# Side-chain chemistry at an antibody interface with the lectin CSL2

A protein surface that mixes charged groups, exposed backbone and small nonpolar patches poses a difficult chemical problem. A binder must displace water to cover it, and every polar group it buries needs a substitute partner. The site considered here is such a surface, on the SUEL-type lectin domain of the L-rhamnose-binding lectin CSL2 from Oncorhynchus keta, and the binder is an antibody Fv.

Target sequence: TRVVTCDNGENVQFLICDSGVIFIERALYGRTDGTTCKEGRPANQLTNTQCSQTGTLEVLSHRCNGKQVCEVNTEVFRTSDPCVGIYKYLETTYTCL

Starting design: VH: QVQLQESGPGLVKPSETLSLTCTVSGFPVYSHSWHWVRQAPGKGLEWLGVIDLGGDTHYNTPFTSRLTISVDTSKNQFSLKLSSVTAADTAVYYCARGSSGGLSHWGQGTLVTVSS VL: EIVLTQSPDFQSVTPKEKVTITCRASQSVEFYLHWYQQKPDQSPKLLIKHISTLVSGIPSRFSGSGSGTDFTLTINSLEAEDAATYYCQQRSSNLLTFGQGTKLEIK

Computed backbone of the complex, before any changes:
Amino acid sequence: TRVVTCDNGENVQFLICDSGVIFIERALYGRTDGTTCKEGRPANQLTNTQCSQTGTLEVLSHRCNGKQVCEVNTEVFRTSDPCVGIYKYLETTYTCL
Amino acid sequence: QVQLQESGPGLVKPSETLSLTCTVSGFPVYSHSWHWVRQAPGKGLEWLGVIDLGGDTHYNTPFTSRLTISVDTSKNQFSLKLSSVTAADTAVYYCARGSSGGLSHWGQGTLVTVSS
Amino acid sequence: EIVLTQSPDFQSVTPKEKVTITCRASQSVEFYLHWYQQKPDQSPKLLIKHISTLVSGIPSRFSGSGSGTDFTLTINSLEAEDAATYYCQQRSSNLLTFGQGTKLEIK
């Protein structure tokens, strides 16, 4: 299951398993294309598509693995900005075990 | 402790620009989204707009041509400009901090009266 | 625009009664439904976030429920200090809206 959450300062990512528990497979906080979360953004906030935070997977795994429902506030990832001036998103891939 | 304080003139003449500033203490202004909300005497809450993380603004539909919200990170403030005011713009104006779970912190509010 | 319609607009209530206030959205707001209390001459105060989560420091007599478009704020045993106007609020996308408010007065 893939979920993308645009980091506007208020959005929350919800990870939900109807049965079983969450296991995080991949996580990205940053930007890897020019089209995801582009609505309403000046073009200069979208130009760096090689923006990926180190450690995002570990943070998400620690917070969400083993839970049936996980609420993820994107502010936890802002402490280590991988690319200043670029509009970022949290892209998560998980399975329900 | 996060605190918000509105400041600005309490009286504005019709057709002029209403200008308010919200001073934020206890928290960096660049780390959150910031809202303006108003309340006319005896009426409900009316959302005016927000400046989101990264500087993007969204304004309530009736105000899109008249409203500007901006941030001054050096003073830890954000502000409101509402142009071409009329008596209908008389209200208590609140600044508020956005959060994932609603407007978590509010200023005390400042009454602005639009009158000749 | 997502319209939030509260019911009732006004209610006169007796202490210790159970009070229910409803909020209906014109389209789904998912989890982004929050409740505020505003006492006379005060700023609004956030009570409940994400439908049912009590904000720290809010008395347990307050609760929220609902899903999608239909939401309820409940005060299980009303106290005199609960006389206030209550608002629901959503921001499921870029624009934020409030309900029109529900005023509670003590008999």
């Amino acid at each position: 299951t893939r979920v993308v959450t645009c980091d506007n300062g208020e959005n929350v990512q919800f990870l939900i398993c109807d049965s079983g528990v969450i296991f995080i497979e991949r996580a990205l906080y940053g930007r890897t294309d020019g089209t995801t979360c582009k609505e309403g953004r000046p073009a200069n906030q979208l130009t760096n598509t090689q923006c990926s935070q180190t450690g995002t997977l570990e943070v998400l795994s620690h917070r969400c693995n083993g839970k049936q429902v996980c609420e993820v506030n994107t502010e936890v990832f802002r402490t280590s900005d991988p690319c200043v001036g670029i509009y970022k998103y949290l892209e998560t891939t998980y399975t329900c075990l | 402790q996060v605190q918000l304080q509105e400041s600005g003139p309490g009286l504005v003449k019709p057709s002029e620009t209403l200008s308010l500033t919200c001073t934020v203490s206890g928290f960096p202004v660049y780390s959150h989204s910031w809202h303006w909300v108003r309340q006319a005497p005896g009426k409900g809450l009316e959302w005016l707009g927000v400046i989101d993380l990264g500087g993007d603004t969204h304004y309530n539909t009736p105000f899109t041509s008249r409203l500007t919200i901006s941030v001054d990170t050096s003073k830890n403030q954000f502000s409101l400009k509402l142009s071409s005011v009329t008596a209908a713009d008389t209200a208590v104006y609140y600044c508020a901090r956005g959060s994932s779970g609603g407007l978590s912190h509010w200023g005390q509010g400042t009454l602005v009266t639009v009158s000749s | 625009e997502i319209v939030l319609t509260q019911s009732p607009d006004f209610q006169s209530v007796t202490p210790k009664e159970k009070v229910t206030i409803t909020c209906r959205a014109s389209q789904s707001v998912e989890f982004y439904l929050h409740w505020y209390q505003q006492k006379p001459d005060q700023s609004p105060k956030l009570l409940i976030k994400h439908i049912s989560t009590l904000v720290s420091g809010i008395p347990s007599r307050f609760s929220g429920s609902g899903s999608g478009t239909d939401f309820t704020l409940t005060i299980n045993s009303l106290e005199a200090e609960d006389a206030a106007t209550y608002y629901c609020q959503q921001r499921s996308s870029n624009l934020l809206t409030f309900g029109q408010g529900t005023k509670l007065e003590i008999k």

All structures and outcomes below are computational predictions, untested by experiment. Binder residues are marked HC for the heavy chain or LC for the light chain, and unmarked residues belong to the target. Numbering is sequential along each chain and follows no antibody scheme. Each mutant is made from, and compared with, the working design, meaning the best design up to that point.

## The heavy chain around E10

In the starting design, the target's loop residue E10 accepts hydrogen bonds from HC S33 and HC H35, forms a salt bridge with LC R91 and lies near HC D52. Around it, the heavy chain reaches N8, R41, Q45, N73 and R78, while the light chain meets V12 and F14.

With HC S33Y/LC Y32I, predicted binding weakens. The CDR-H1 serine originally rests against E10 and hydrogen-bonds to it, and the CDR-L1 tyrosine bonds to the backbone of V12. The mutant cannot be placed reliably on the target. Crowding near E10 and loss of the light-chain hydroxyl are both plausible causes, but their effects cannot be separated.

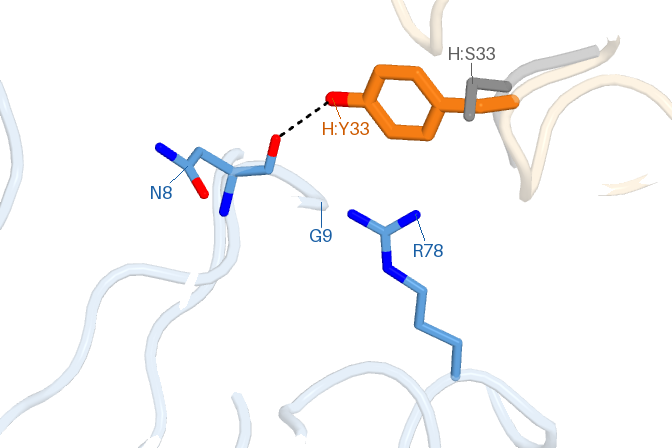
HC S33Y near N8, G9 and R78, with the old binder laid onto the new pose; close-ups show the old side chain in gray, the new one in orange and target residues in blue. Throughout, dashed lines are the polar contacts of just the one model drawn; some don't hold up in repeat predictions, and the text doesn't count them.

After HC D52Q, the binder is expected to bind more loosely. The aspartate, in CDR-H2, holds a negative charge close to that of E10. Glutamine removes this charge but is longer and still polar, and the mutant has no dependable binding geometry. Neutrality alone therefore seems insufficient here.

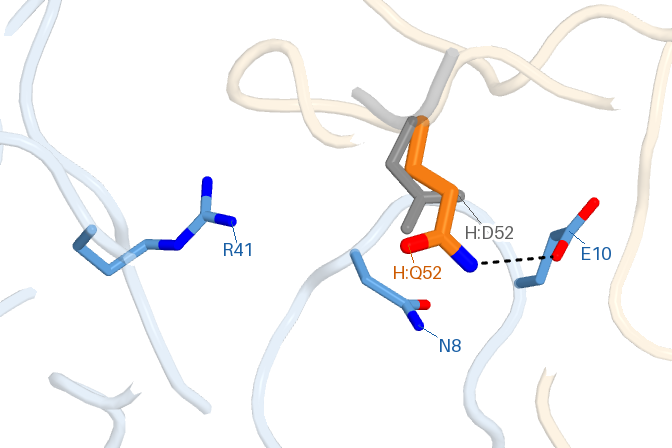
HC D52Q with target residues N8, E10 and R41.

Introduced into the binder, HC L53W/D56E gives a predicted affinity that is probably compromised. In CDR-H2, HC L53 pairs its backbone with that of N8 and lies against N8, G9 and R78, while HC D56 forms a salt bridge with R41. Both replacements are larger and might disturb this fit, although the modelled complex is too uncertain to show how.

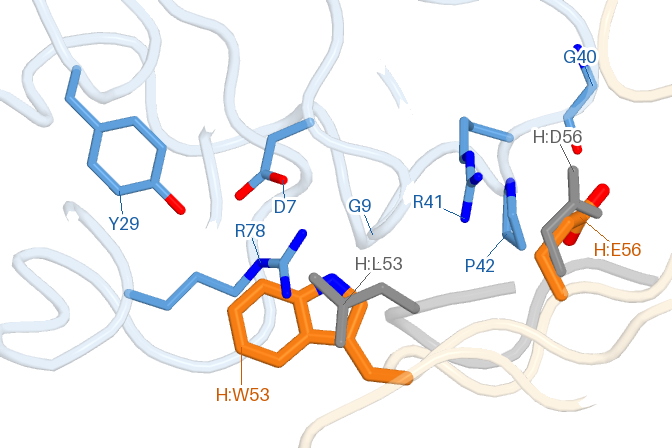
HC L53W/D56E with target residues including D7, G9, R41 and R78.

The HC D52L mutant's engagement with the target is predicted to intensify. Leucine removes the like charge beside E10 and settles against both N8 and E10. Elsewhere, the HC G54 backbone gains a hydrogen bond to R41 and HC R97 a salt bridge to E75, while LC R91 loses its packing against E10 but keeps the ion pair. Given the glutamine result, the benefit probably combines relief of repulsion with a well-fitting nonpolar shape. This mutant becomes the working design.

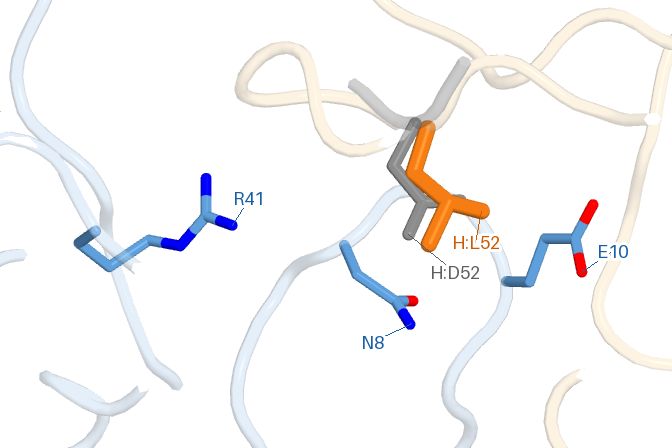
HC D52L with target residues N8, E10 and R41.

## CDR-H2 and CDR-H3 along the N8 to V12 loop

In the calculations, HC S100G appears to be neutral. The CDR-H3 serine lies against V12, whereas glycine gives up that contact and makes a main-chain hydrogen bond with the E10 backbone. HC S33 gains contacts with G9 and HC S99 bonds to N73, but the salt bridge from HC R97 to E75 is among the losses. These exchanges seem to cancel, and the serine is retained.

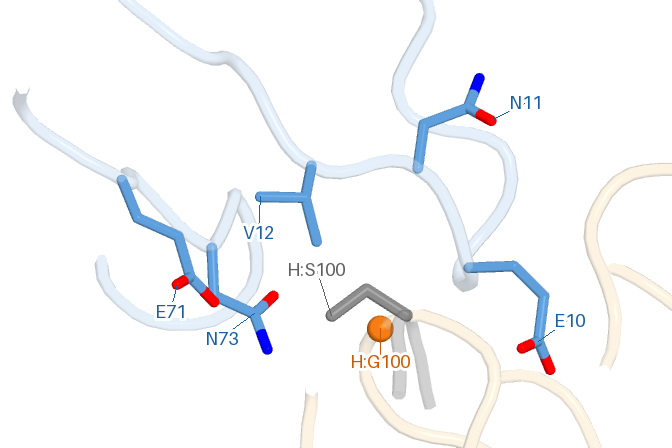
HC S100G with target residues E10, N11, V12, E71 and N73.

With HC L52H/G55L, modelled binding weakens. Histidine still touches N8 and E10 and adds a hydrogen bond to the N8 backbone. The new leucine, replacing a glycine that only grazes R41, contacts Q45 and G85. However, the binder shifts on the target, losing the hydrogen bond from HC S33 to E10 and the backbone pairing of HC L53 with N8. The added contacts apparently do not repay that displacement, which cannot be assigned to either change alone.

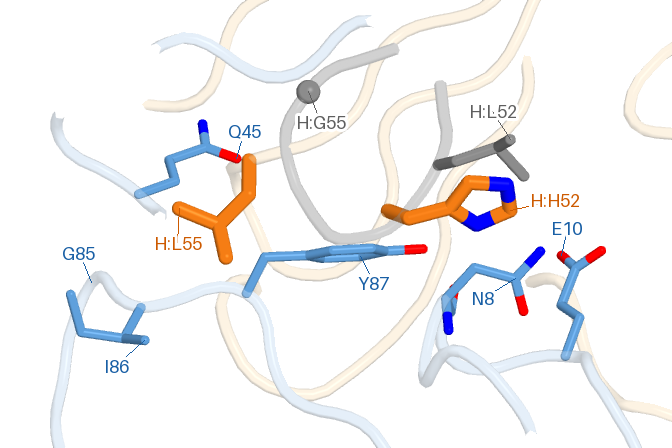
HC L52H/G55L with target residues N8, E10, Q45, G85, I86 and Y87.

After HC L52E, the binder is predicted to bind far more loosely. No trustworthy arrangement of the complex emerges. Glutamate replaces the leucine that lies against N8 and E10 and returns a negative charge to this position, so repulsion from E10 is a reasonable inference.

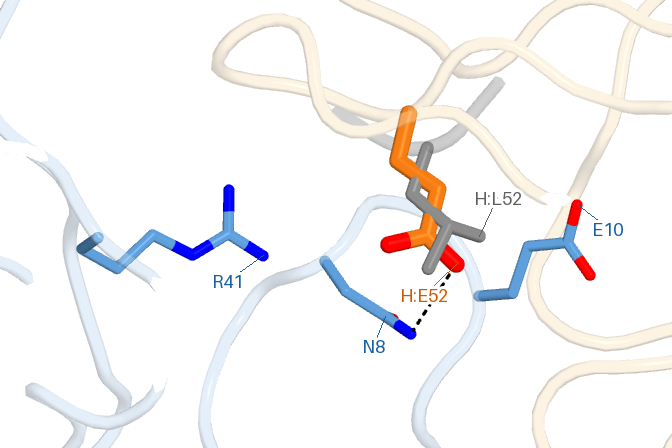
HC L52E with target residues N8, E10 and R41.

Introduced into the working design, HC S100R gives a computed affinity that is reduced. Arginine trades the serine's contact with V12 for a salt bridge, packing and a backbone hydrogen bond with E10, along with a hydrogen bond to N11. At the same time, HC S33 lets go of E10 and bonds to the backbone of N8 and G9. The arginine may thus compete with an existing partner of E10, so that an attractive ion pair brings a net loss.

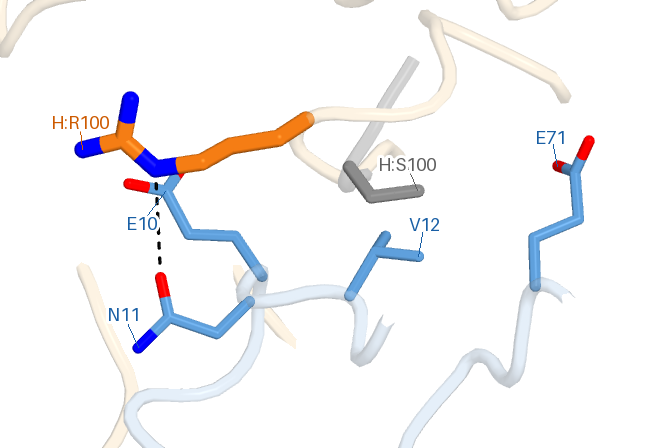
HC S100R with target residues E10, N11, V12 and E71.

The HC S31Q/S99Y mutant's engagement with the target is expected to strengthen. In CDR-H1, glutamine keeps the backbone hydrogen bond to R78 and adds packing against that helical residue. In CDR-H3, a serine that scarcely reaches G9 and E10 gives way to a tyrosine that covers V12 and N73 and hydrogen-bonds to E71.

Beyond these positions, LC K49 gains a salt bridge with E71, LC H50 meets F14 and HC S33 pairs with the G9 backbone, although HC H32 loses a hydrogen bond to E75. The larger side chains seem to fill unused space, but their separate contributions are unknown. Both changes are carried forward.

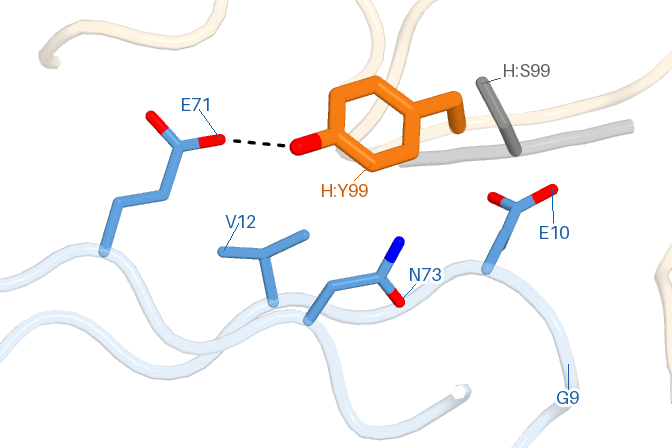
HC S99Y with target residues G9, E10, V12, E71 and N73.

## The partners of E10, R41 and E75

According to the predictions, HC H35Q appears to compromise binding severely. The CDR-H1 histidine hydrogen-bonds to E10, and with glutamine in its place the binder has no well-defined position on the target. Glutamine can also donate hydrogen bonds, which suggests that the shape of the ring, or its exact placement of the donor, matters.

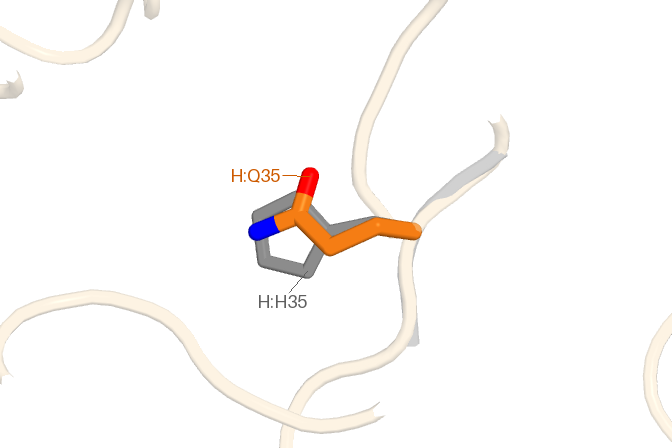
HC H35Q, with the old binder laid onto the new pose and no target residue drawn.

With HC D56E/LC R91Y, predicted binding weakens greatly. The longer acid keeps the salt bridge to R41 but no longer packs against it. In CDR-L3, tyrosine touches E10 but cannot replace the arginine's salt bridge, and HC L52 also loses contact with E10. Leaving an enclosed carboxylate without a countercharge is a plausible cause. HC D56E is never examined alone, however, and may share responsibility.

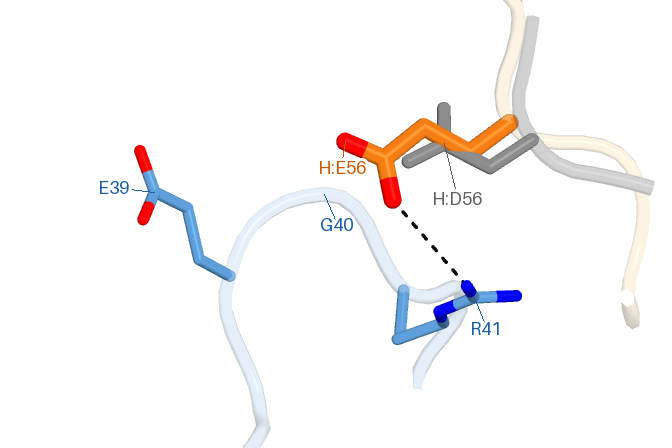
HC D56E with target residues E39, G40 and R41.

After HC H32D, the binder is expected to hold the target more loosely. The histidine, in CDR-H1, rests on the helical residue E75. Aspartate forms a salt bridge with nearby R78 but also brings its charge close to E75, and LC H50 loses contact with F14. Repulsion and lost packing probably outweigh the new ion pair.

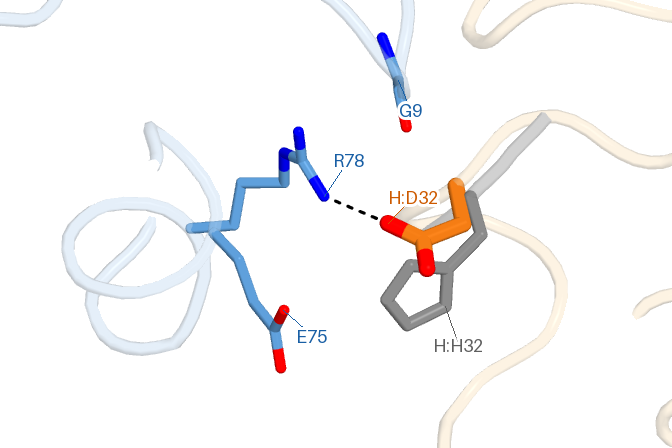
HC H32D with target residues G9, E75 and R78.

Introduced at the same position, HC H32Y gives a predicted affinity that is improved. Tyrosine lies against E75 just as histidine does, so the contacts do not explain the gain. A broader aromatic ring may simply cover the glutamate's methylene groups better. The change joins the working design.

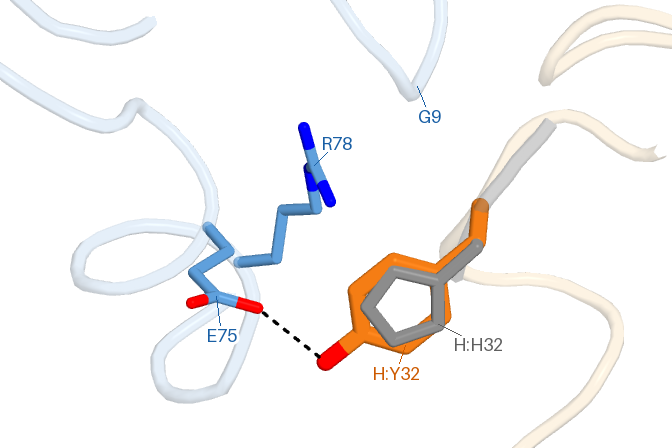
HC H32Y with target residues G9, E75 and R78.

The HC S33K mutant's engagement with the target is predicted to fade sharply. Serine here pairs with the G9 backbone while touching E10 and hydrogen-bonding to it. Lysine would complement the charge of E10, yet the mutant yields no credible bound arrangement. The likeliest reading is a lack of room, which also fits the earlier mutant containing HC S33Y.

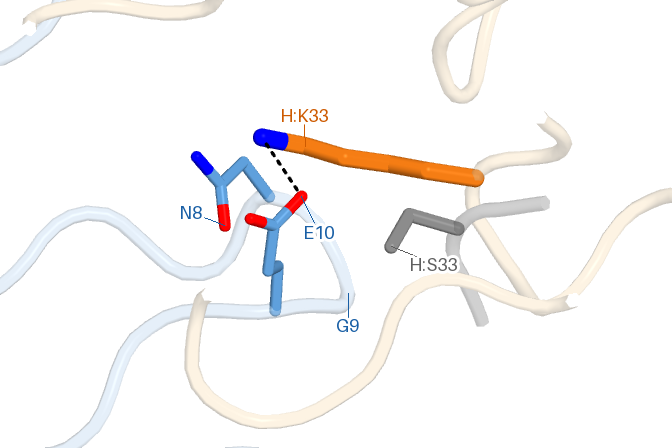
HC S33K with target residues N8, G9 and E10.

## The flanks at Q45 and E71

As modelled, HC G54E appears to leave binding about the same. This CDR-H2 position hydrogen-bonds to R41 and Q45 through its backbone, and glutamate preserves those bonds while adding contact with Q45 and G85. HC L53 also reaches D7. The extra packing may be offset by the cost of partly desolvating a charge, and the working design keeps glycine.

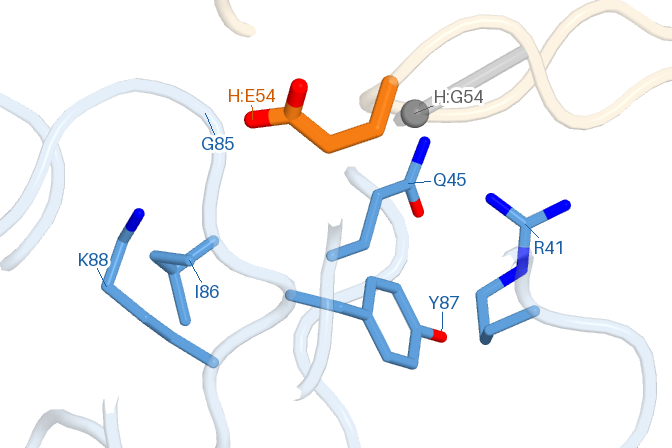
HC G54E with target residues R41, Q45, G85, I86, Y87 and K88.

With LC K49H, computed binding weakens greatly. Although the lysine belongs to the framework, it forms a salt bridge with E71 on a target strand. Histidine, shorter and mostly uncharged, hardly reaches that glutamate. The packing of HC Q31 against R78 and the backbone bond between HC S33 and G9 also disappear, suggesting that the ion pair helps to seat the whole Fv.

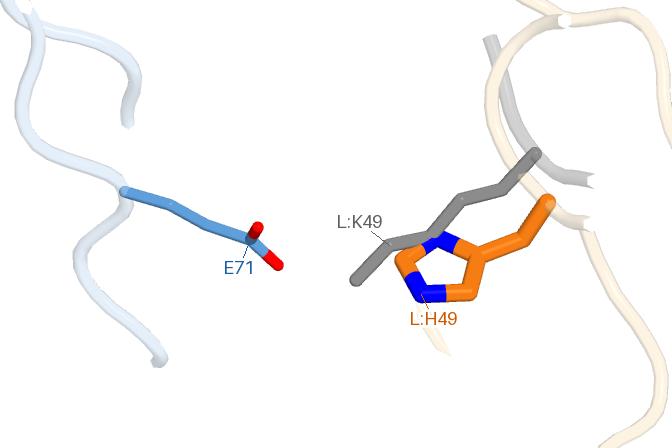
LC K49H with target residue E71.

## Packing at N8 and V12

After HC L52N, the binder is predicted to bind less tightly. Asparagine is close to leucine in size, but it only brushes N8 and E10 where leucine packs against them. A new hydrogen bond from the HC G101 backbone to E10 does not make up the difference. As with the other residues examined here, a polar group seems a poor substitute for leucine's nonpolar surface.

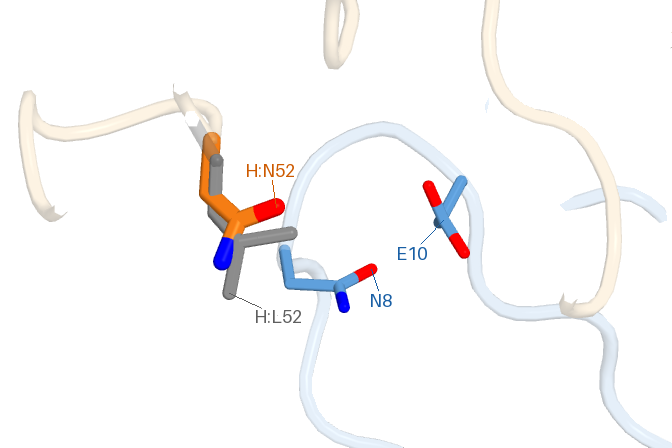
HC L52N with target residues N8 and E10.

Introduced into CDR-H3, HC S100V gives a modelled affinity that is lower. In the current working design, the serine both touches V12 and pairs with the E10 backbone, and valine keeps only the former contact. HC Y99 loses its packing on V12, HC Q31 its packing on R78, and HC S33 its backbone bond to G9, although the light chain gains contacts with F14 and E71. Taken with the glycine and arginine results, this suggests that side chains larger than serine disturb neighbouring interactions.

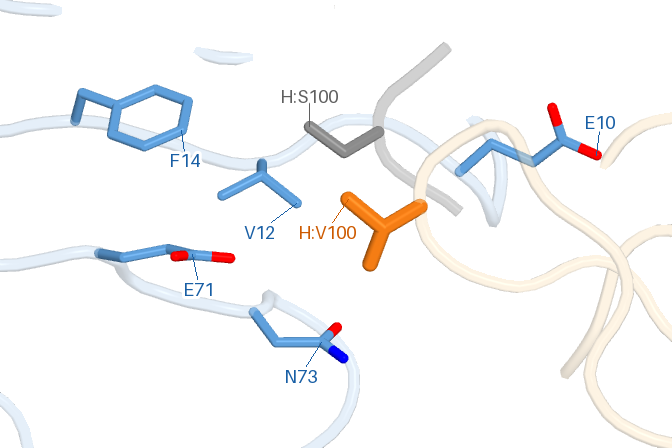
HC S100V with target residues E10, V12, F14, E71 and N73.

## The interface as a whole

The best design of the series carries HC S31Q/H32Y/D52L/S99Y and an unchanged light chain. It is predicted to bind far better than the starting design, and its interface is modelled with confidence.

Final design: VH: QVQLQESGPGLVKPSETLSLTCTVSGFPVYQYSWHWVRQAPGKGLEWLGVILLGGDTHYNTPFTSRLTISVDTSKNQFSLKLSSVTAADTAVYYCARGYSGGLSHWGQGTLVTVSS VL: EIVLTQSPDFQSVTPKEKVTITCRASQSVEFYLHWYQQKPDQSPKLLIKHISTLVSGIPSRFSGSGSGTDFTLTINSLEAEDAATYYCQQRSSNLLTFGQGTKLEIK

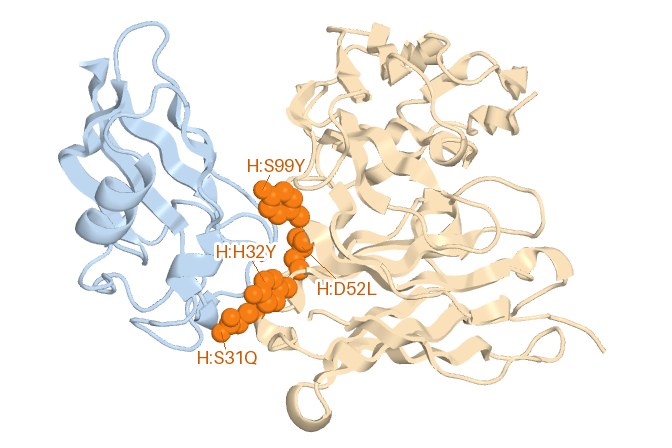
The whole final complex, with the target in pale blue, the binder in pale orange and the side chains that differ from the start as orange spheres.

The predictions favor a binder organized around E10, with a small hydrogen-bonding serine at HC 33, a histidine at HC 35 and a nonpolar leucine at HC 52. A positive partner at LC 91 completes this arrangement, although the evidence for it comes from a paired change. Backbone hydrogen bonds from HC 53, HC 33 and HC 100 hold the target's N8, G9 and E10, and HC 100 is best kept as small as serine or glycine.

Around this centre, the predictions favor a lysine at LC 49 opposite E71 and a tyrosine at HC 32 against E75. Glutamine at HC 31 and tyrosine at HC 99 are favored as a pair, extending the interface over R78, V12, N73 and E71. The best design also retains HC L53 against N8 and G9, HC D56 against R41, and LC F31 and LC H50 against F14, while HC 54 accepts either glycine or glutamate.

The changes to avoid are acids at HC 52 or HC 32, where they face the target's glutamates, polar substitutes for HC L52, bulk at HC 33 or HC 100, and removal of the established partners of E10 and E71. In these models, even a new salt bridge is a poor trade when it displaces an existing contact or puts like charges side by side.